The target is uroporphyrin-III C-methyltransferase from Bacillales: MVIQLKRIYEETEEKEGRRVLVDGVWPRGIAKDKAKVDEWARDVAPSKQLRQWFSHDPEKFDEFKEKYKQELEQNTEQAEALDQLKQTVREQNKQVTLVFAAKEETYNHARVLKEILDRQPKDS

The starting binder is a nanobody (VHH) of 116 residues: EVQLVESGGGLVQPGRSLTLSCAASGFIVRRLWVGWYRQAPGKQRELVAAIKGGRTTYADSVKGRFTISRDNAKNSIYLQMNSLRPEDTALYYCAAYFELLEKTYWGQGTQVTVSS

The two are predicted to dock like this:
């Protein structure tokens, strides 16, 4: 089983499992009752300051990963949100899709979250 | 900013006890492997004890004599050192391991000297 990444604007498919939105702000142009989002993990998202600095610049992505990981370990609300997301992934046996709005599908925070979640120990 | 501040070191006689304290700020102690390392003159820094959640680990040389504990409300860890020996003489460091960053943060250390 593999944790999937999907833009919220793409058509949903039945094998996505639990769809978790990982953006801090609700995506433009999609009503909540039509988004097919099972959970909004808004507090796991990068801070506003970090998001604005990064601006999905591929050349900043390595530094962004380091800064985002630092936020996730140092900020209480982000840390608690990450713990909950880890639990959700374990409970769903990795049948989870991380949903995001960014047009940049490779160099984004959802990819960082997938890397973190793919590396977590099964029974820790 | 991540900070670790040790206290409680000093000069004590063999067989006596000390309690070391480490106050942490900038992160949640309970969420990480945090612990104590020590470095004696001329030796490499070695793990003494560590705690994460409800799990603890100890170096063989201190088992039964030292106890690590955590106070979540004070975001602090402690090392109770009983039955101290001259071989326990070292600079004791508080450390926190950030798994996501794969980085260890260190305090400045507190000296423990066990001498007759």
């Amino acid at each position: 089983m593999v944790i999937q990444l999907k833009r919220i604007y793409e058509e949903t498919e039945e094998k996505e499992g639990r769809r978790v939105l990982v953006d801090g702000v609700w995506p433009r142009g999609i009503a909540k009752d039509k988004a097919k989002v099972d959970e909004w993990a808004r507090d796991v998202a990068p801070s506003k300051q970090l998001r604005q600095w990064f601006s999905h610049d591929p050349e900043k992505f390595d530094e962004f990963k380091e800064k985002y990981k630092q936020e996730l370990e140092q900020n209480t609300e982000q840390a608690e949100a990450l713990d909950q997301l880890k639990q959700t992934v374990r409970e769903q046996n990795k049948q989870v899709t991380l949903v995001f709005a960014a047009k940049e599908e490779t160099y984004n925070h959802a990819r960082v979250l997938k890397e973190i979640l793919d590396r977590q120990p099964k029974d820790s | 900013e991540v900070q670790l501040v040790e206290s409680g070191g000093g000069l004590v006689q063999p067989g006596r006890s000390l309690t070391l304290s480490c106050a942490a700020s900038g992160f949640i102690v309970r969420r990480l492997w945090v612990g104590w390392y020590r470095q004696a003159p001329g030796k490499q820094r070695e793990l003494v004890a560590a705690i994460k959640g409800g799990r603890t680990t100890y170096a063989d040389s201190v088992k039964g004599r030292f106890t690590i504990s955590r106070d979540n409300a004070k975001n602090s860890i402690y090392l109770q050192m009983n039955s101290l020996r001259p071989e326990d003489t070292a600079l004791y460091y508080c450390a926190a391991y950030f798994e996501l960053l794969e980085k260890t943060y260190w305090g400045q250390g507190t000296q423990v000297t066990v001498s007759s």

Residues are numbered sequentially along each chain, not by an antibody convention. All structures and mutational effects here come from computation rather than experiment.

The site is a mostly helical surface spanning target residues E66 to L82, joined by I116 and R119. The binder initially meets it mainly through the CDR3 loop. Binder F98 rests on target E73 and Q74, L100 on target K69, E73 and I116, and L101 on target E66 and K69. Binder E99 and L100 make backbone hydrogen bonds to target E73, and binder E102 forms a salt bridge with target R119. In CDR1, R31 lies against target A79.

## Candidate 1: F98H

F98H is computed to be unfavorable relative to the starting design. Phenylalanine covers target E73 and Q74, whereas the histidine variant cannot be placed reliably. A smaller, more polar ring may fit the methylene groups of those side chains less well.

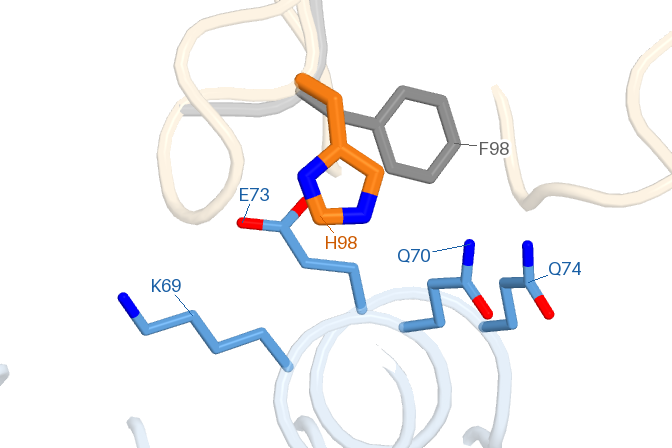
Binder mutation F98H beside target K69, Q70, E73 and Q74, with the old side chain gray, the new one orange and target residues blue. In every panel, a dashed line is a polar contact in that particular model; the text goes by what most predictions agree on, which may be fewer bonds.

## Candidate 2: F27S, L32S, F98K, L100Y

Together, F27S, L32S, F98K and L100Y come out far behind in the prediction. Binder F27 and L32 only graze the target, while F98 and L100 pack around target E73. No dependable pose remains, and the loss cannot be assigned to any one mutation.

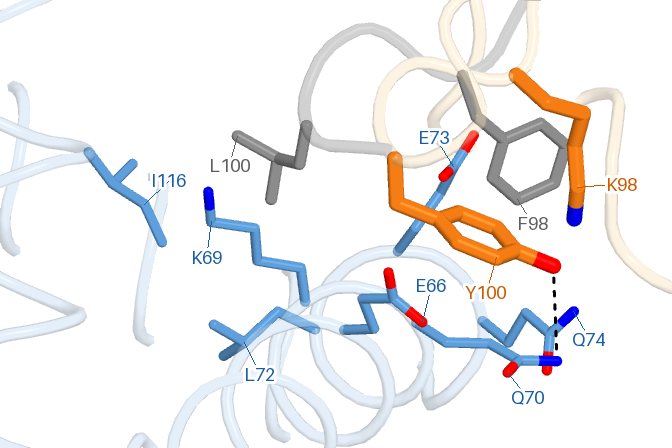
L100Y and F98K with target K69, L72, E73, Q74 and I116.

## Candidate 3: L100W

L100W is computed to be strongly unfavorable. Leucine fits among target K69, E73 and I116, but the tryptophan variant has no well-defined placement. The bulky indole probably exceeds the available space.

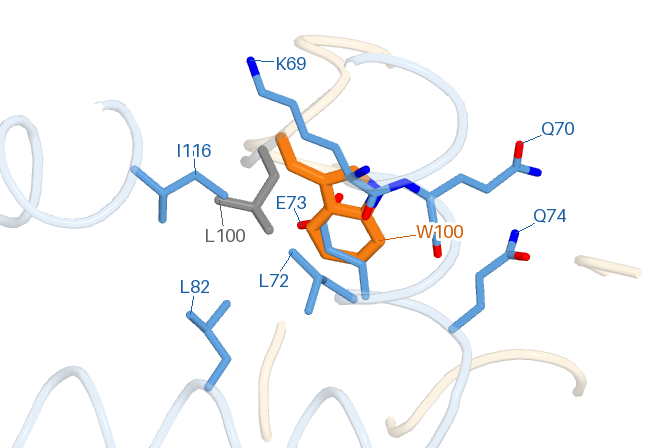
L100W laid onto the earlier pose, near target K69, L72, E73 and I116.

## Candidate 4: Y105N

Y105N is essentially neutral in the prediction and is not kept. This CDR3 tyrosine brushes target Q70, and asparagine makes no lasting contact, suggesting that the ring contributes little.

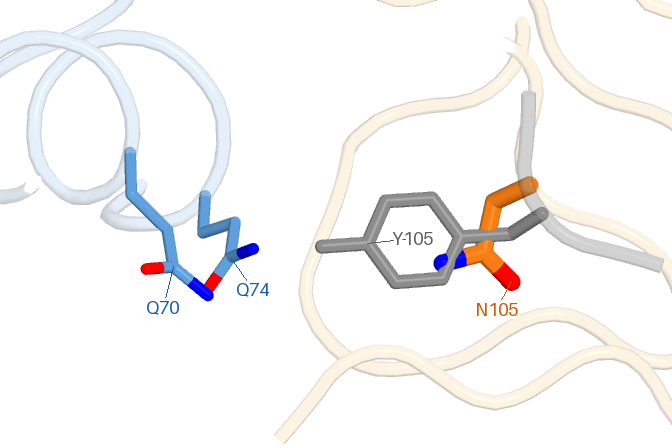
Y105N with target Q70 and Q74.

## Candidate 5: L101Y

With L101Y, the design comes out behind in the prediction. Leucine lies against target E66 and K69; with tyrosine, the pose is uncertain. A long, rigid aromatic side chain may be harder to accommodate there.

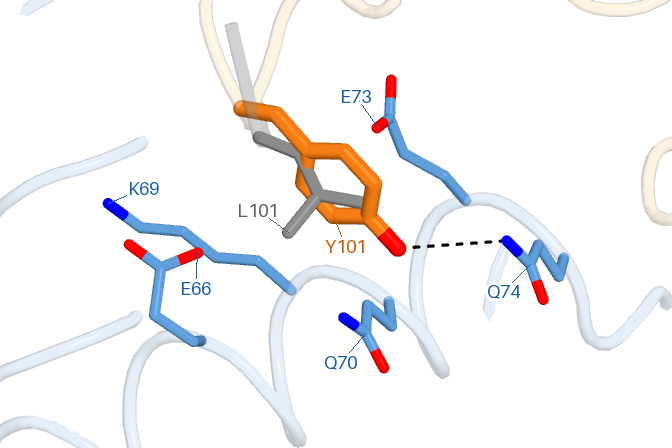
L101Y with target E66, K69, Q70 and E73.

## Candidate 6: V29I

V29I is computed to be favorable and replaces the starting design as the running best. Neither valine nor isoleucine at this CDR1 position touches the target consistently, so direct contacts do not explain the gain. The extra carbon might help support the loop.

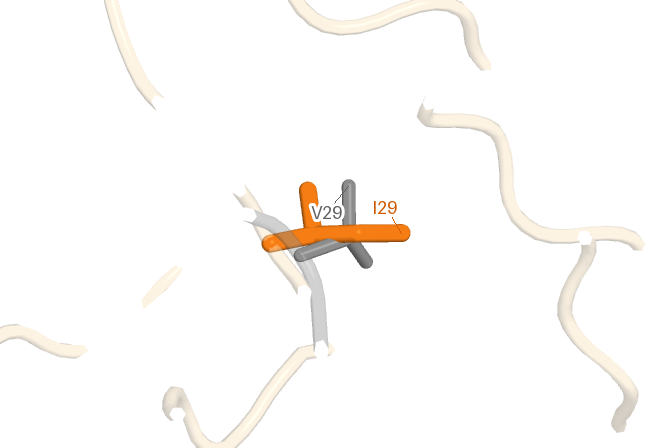
V29I, with the old binder laid onto the new pose and no target residue near enough to draw.

## Candidate 7: R31L

R31L comes out ahead in the prediction and is carried forward with V29I. In the preceding design, arginine contacts target A79 and also forms a salt bridge with target D83. Leucine gives up the charge pair and packs against both.

The binder shifts, bringing its V2 onto target Q74 and its I28 onto target T76 and E80. Binder I28 loses a backbone hydrogen bond to target Q74, and binder L101 leaves target E66. Nonpolar packing may be worth more here than a salt bridge, which must compete with water.

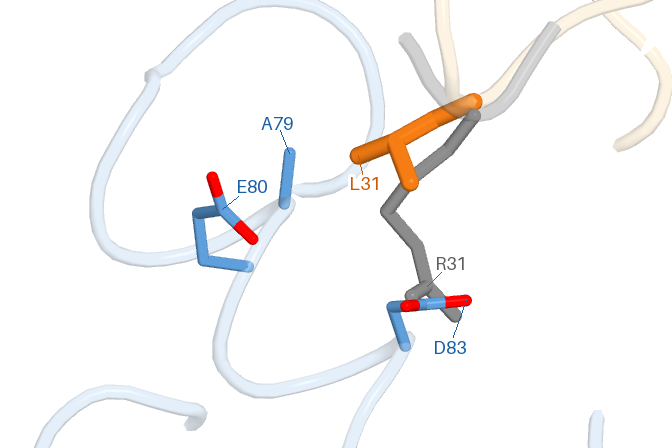
R31L near target A79, E80 and D83, with the old binder laid onto the new pose.

## Candidate 8: L100R

L100R is computed to be highly unfavorable. Leucine supplies packing against target K69, E73 and I116 as well as a backbone hydrogen bond, and the arginine variant yields no trustworthy pose. Burying a long, charged side chain beside target I116 is probably costly, even with a glutamate nearby.

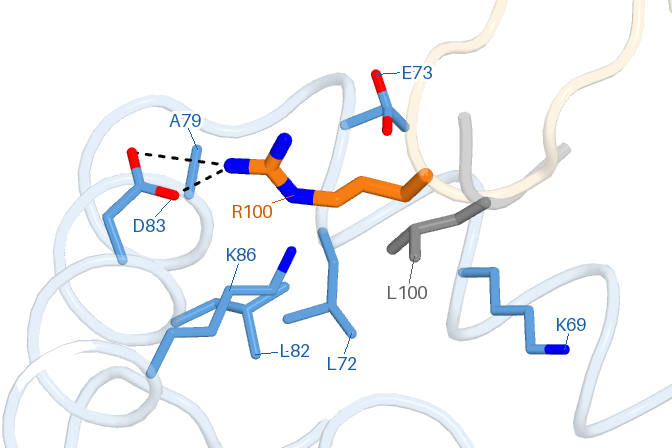
L100R with target K69, L72, E73, L82 and D83.

## Candidate 9: R30Y

The prediction puts R30Y far behind the running best. Binder R30 forms salt bridges with target E80 and D83, while tyrosine finds no stable partner. As the pose moves, binder V2 and I28 lose their packing, although I28 regains its hydrogen bond and binder L31 and L32 reach target Q74 and E73, respectively. In this background, the new contacts apparently do not repay the losses.

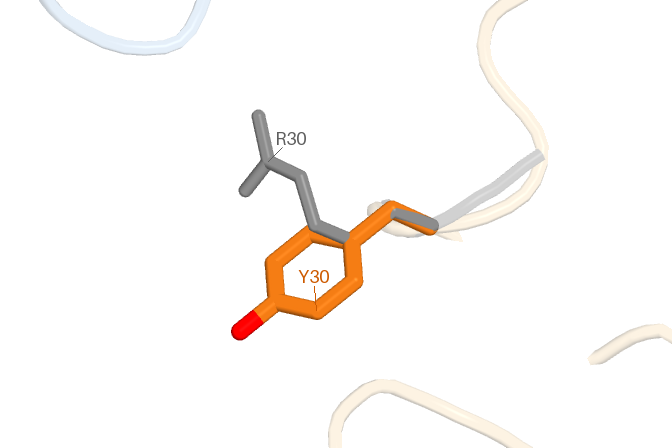
R30Y, with the old binder laid onto the new pose and no target residue within drawing range.

## Candidate 10: L101W

L101W is computed to be unfavorable by a wide margin. Leucine at this stage contacts target K69 and Q70 and makes a backbone hydrogen bond to target E73. Tryptophan adds target E66 but loses that bond.

The pose changes, removing the packing of binder V2 and I28. Binder K52 gains a salt bridge with target D83 but also approaches the like charge of target K86. The large ring seems to gain local contact at the expense of the overall fit.

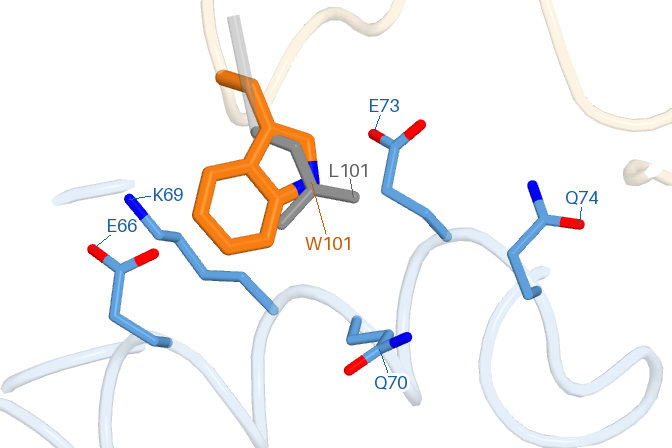
L101W with target E66, K69, Q70 and E73.

## Candidate 11: G26K, L31D, L100N, L101I

The combination of G26K, L31D, L100N and L101I comes out far behind in the prediction. Binder G26 only skims target Q74, but all three leucines pack against the target, and the variant cannot be positioned with confidence. Aspartate near target D83 and polar asparagine near target I116 are plausible liabilities, though neither is tested alone.

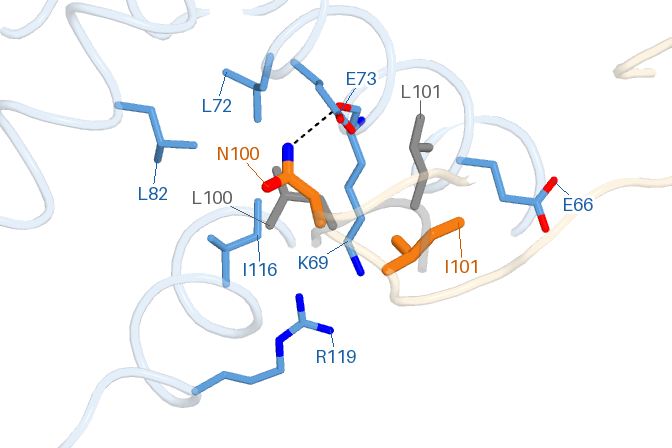
L100N and L101I with target E66, K69, E73 and I116.

## Candidate 12: L101F

L101F is computed to be unfavorable. Like tryptophan, phenylalanine adds target E66 to the contacts with K69 and Q70 but forfeits the backbone hydrogen bond to target E73. The binder shifts, trading packing by its V2 and I28 for new contacts by its L31 and L32. Three aromatic replacements now suggest that leucine's smaller, branched shape suits this position better.

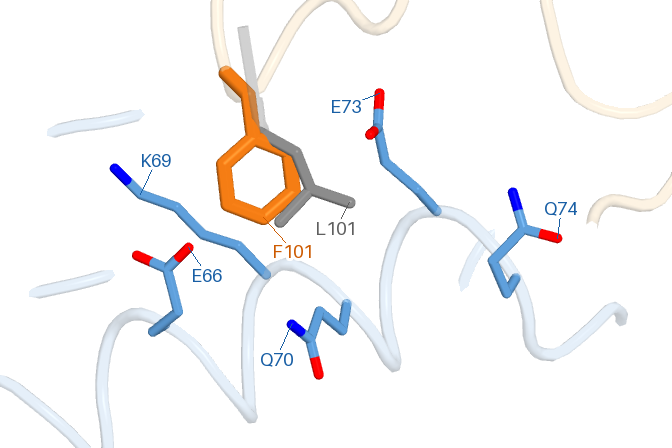
L101F with target E66, K69, Q70 and E73.

## Candidate 13: I28T, R30L, G54D, Y97R

I28T, R30L, G54D and Y97R together come out ahead in the prediction, and all four enter the running best. Binder position 28 exchanges packing on target T76 and E80 for packing and a backbone hydrogen bond with target Q74. Position 30 gives up its salt bridges and only grazes target T76. Binder positions 54 and 97 have no persistent contact before or after.

In the shifted pose, binder L31 moves from target A79 and D83 to E73 and Q74, binder L101 regains target E66, and binder V2 leaves target Q74. Gathering CDR1 around target E73 and Q74 may explain the gain, but no single mutation can be credited. The salt bridges lost in candidate 9 are evidently dispensable in this combination.

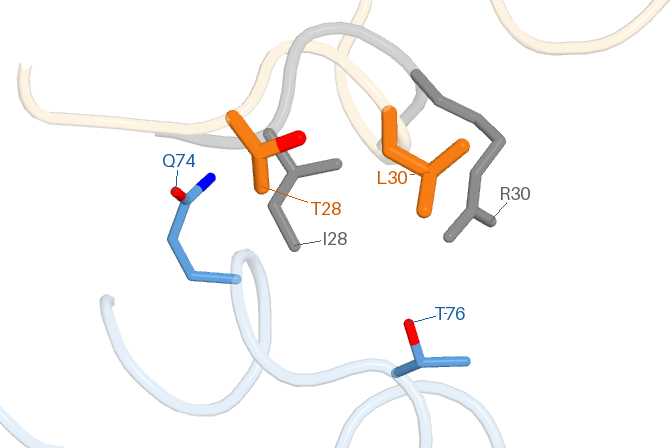
I28T and R30L near target Q74 and T76, with the old binder laid onto the new pose.

## Candidate 14: L31R

The reversion L31R is computed to be unfavorable. Leucine lies on target E73 and Q74, whereas arginine returns to target A79 and its salt bridge with D83. Binder L101 also loses contact with target Q70. Leucine thus leads arginine in two backgrounds, supporting a preference for nonpolar packing here.

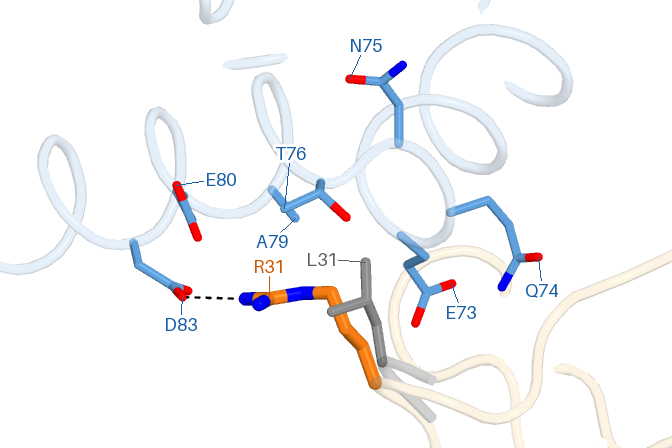
L31R with target E73, Q74, A79 and D83.

## Candidate 15: L32Y, F98V, E99D, L101V

A candidate carrying L32Y, F98V, E99D and L101V falls far behind in the prediction. Binder L32, F98 and E99 all engage target E73, and binder L101 spans target E66, K69 and Q70. No reliable pose emerges afterward. The valines may be too short to preserve the packing, but the four effects cannot be separated.

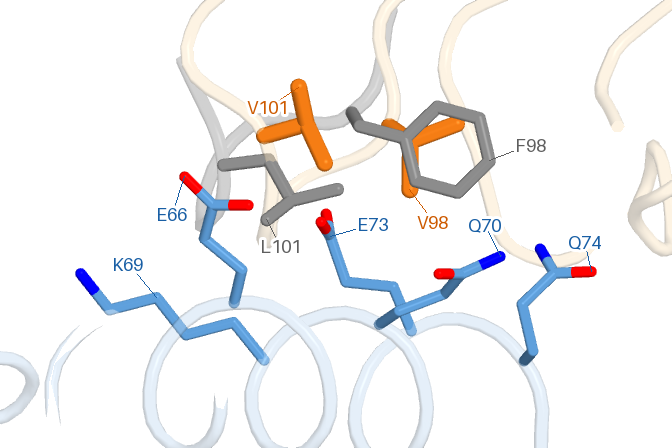
L101V and F98V laid onto the earlier pose, near target E66, K69, Q70, E73 and Q74.

## Candidate 16: L31G, L32Y, L101I, E102D

L31G, L32Y, L101I and E102D are jointly computed to be very unfavorable. The original leucines pack along the target helix from E66 to Q74, and binder E102 pairs with target R119. The variant's placement is unresolved. Glycine removes a packing side chain and aspartate shortens the reach of the charge, either of which might contribute.

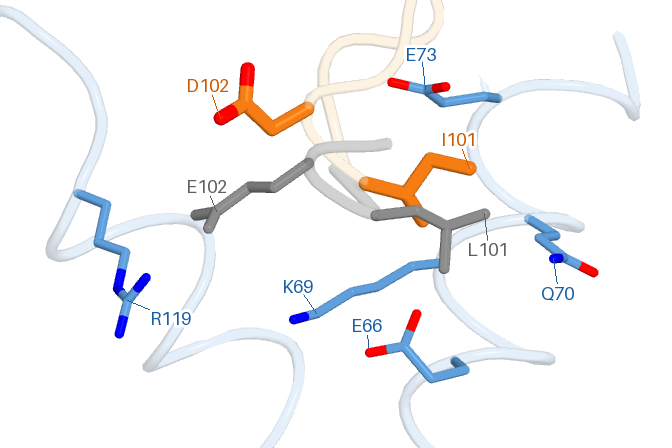
L101I and E102D with target E66, K69, Q70 and R119.

## Candidate 17: F98L

F98L comes out far behind in the prediction. Phenylalanine spans target E73 and Q74, but leucine reaches only E73, and binder T28 also loses its packing on target Q74. Hydrophobicity alone appears insufficient: the broad, flat ring probably supplies the shape needed to cover both residues.

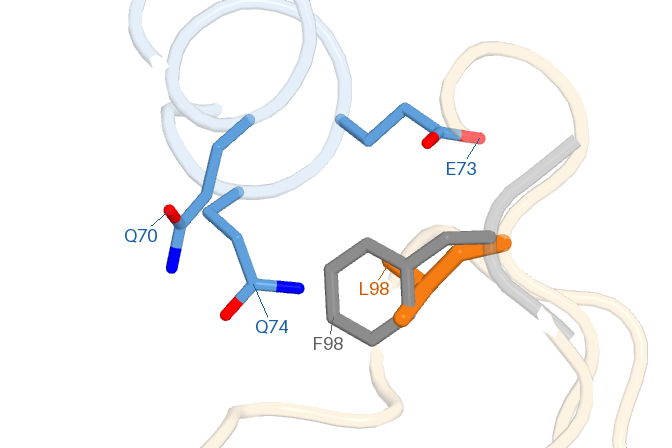
F98L with target Q70, E73 and Q74.

## Candidate 18: W33Y, T57I, F98R, T104W

The set W33Y, T57I, F98R and T104W is computed to be strongly unfavorable. Binder R98 replaces the ring's packing with a salt bridge to target E73, and binder T28 no longer packs against target Q74. The other three positions make no sustained target contact in either form. The resemblance to candidate 17 points toward position 98, although indirect effects of the other mutations remain possible.

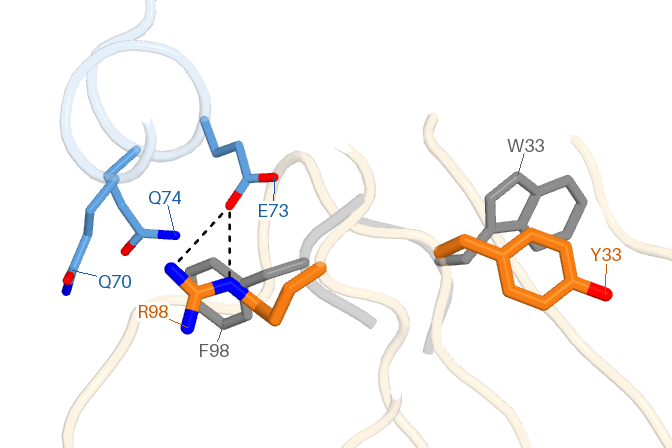
F98R and W33Y with target Q70, E73 and Q74.

## Candidate 19: F27S

On its own, F27S comes out behind in the prediction. Phenylalanine lightly touches target Q74, and serine lightly touches target Q70 and Q74, so the contacts offer little explanation. The ring may instead help hold CDR1 in shape.

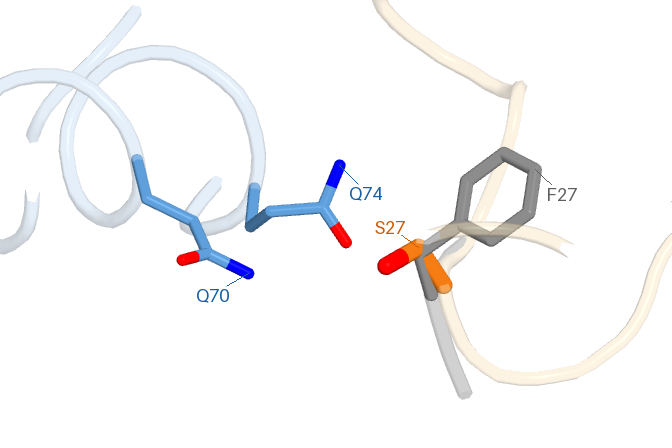
F27S with target Q70 and Q74.

## The final design

The best design overall is candidate 13: EVQLVESGGGLVQPGRSLTLSCAASGFTILLLWVGWYRQAPGKQRELVAAIKGDRTTYADSVKGRFTISRDNAKNSIYLQMNSLRPEDTALYYCAARFELLEKTYWGQGTQVTVSS

It carries V29I and R31L together with I28T, R30L, G54D and Y97R. It comes out far ahead of the starting design in the prediction, and its interface is modelled with confidence.

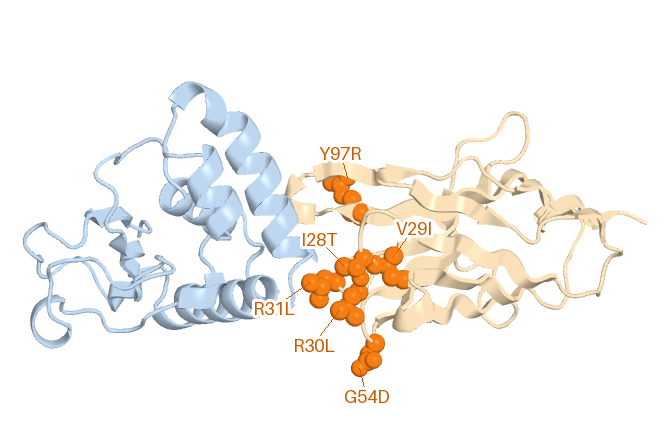
The final complex, with the target pale blue, the binder pale orange and side chains that differ from the start as orange spheres.

## What this target wants from a binder

The predictions favor a binder that packs closely around target E73 and Q74, with CDR3 residues 98 to 102 carrying the interface. Although the site is rich in charged and polar residues, the carbon portions of their side chains appear to offer a useful nonpolar surface.

Binder position 98 favors phenylalanine across target E73 and Q74. Position 100 favors leucine among target K69, L72, E73 and I116, and position 101 favors leucine against target E66, K69 and Q70. The best design also retains backbone hydrogen bonds from binder E99 and L100 to target E73, and the salt bridge from binder E102 to target R119, though neither binder glutamate is tested alone.

In CDR1, the predictions favor leucine over arginine at 31, with binder T28 and L32 adding contacts to target Q74 and E73. They also favor binder F27 and I29, despite little or no direct contact.

The changes to avoid, according to the predictions, are histidine or leucine at binder position 98, tryptophan or arginine at 100, aromatic rings at 101 and tyrosine at 30. Designs that trade well-fitted nonpolar packing for a new salt bridge are also computed to be unfavorable.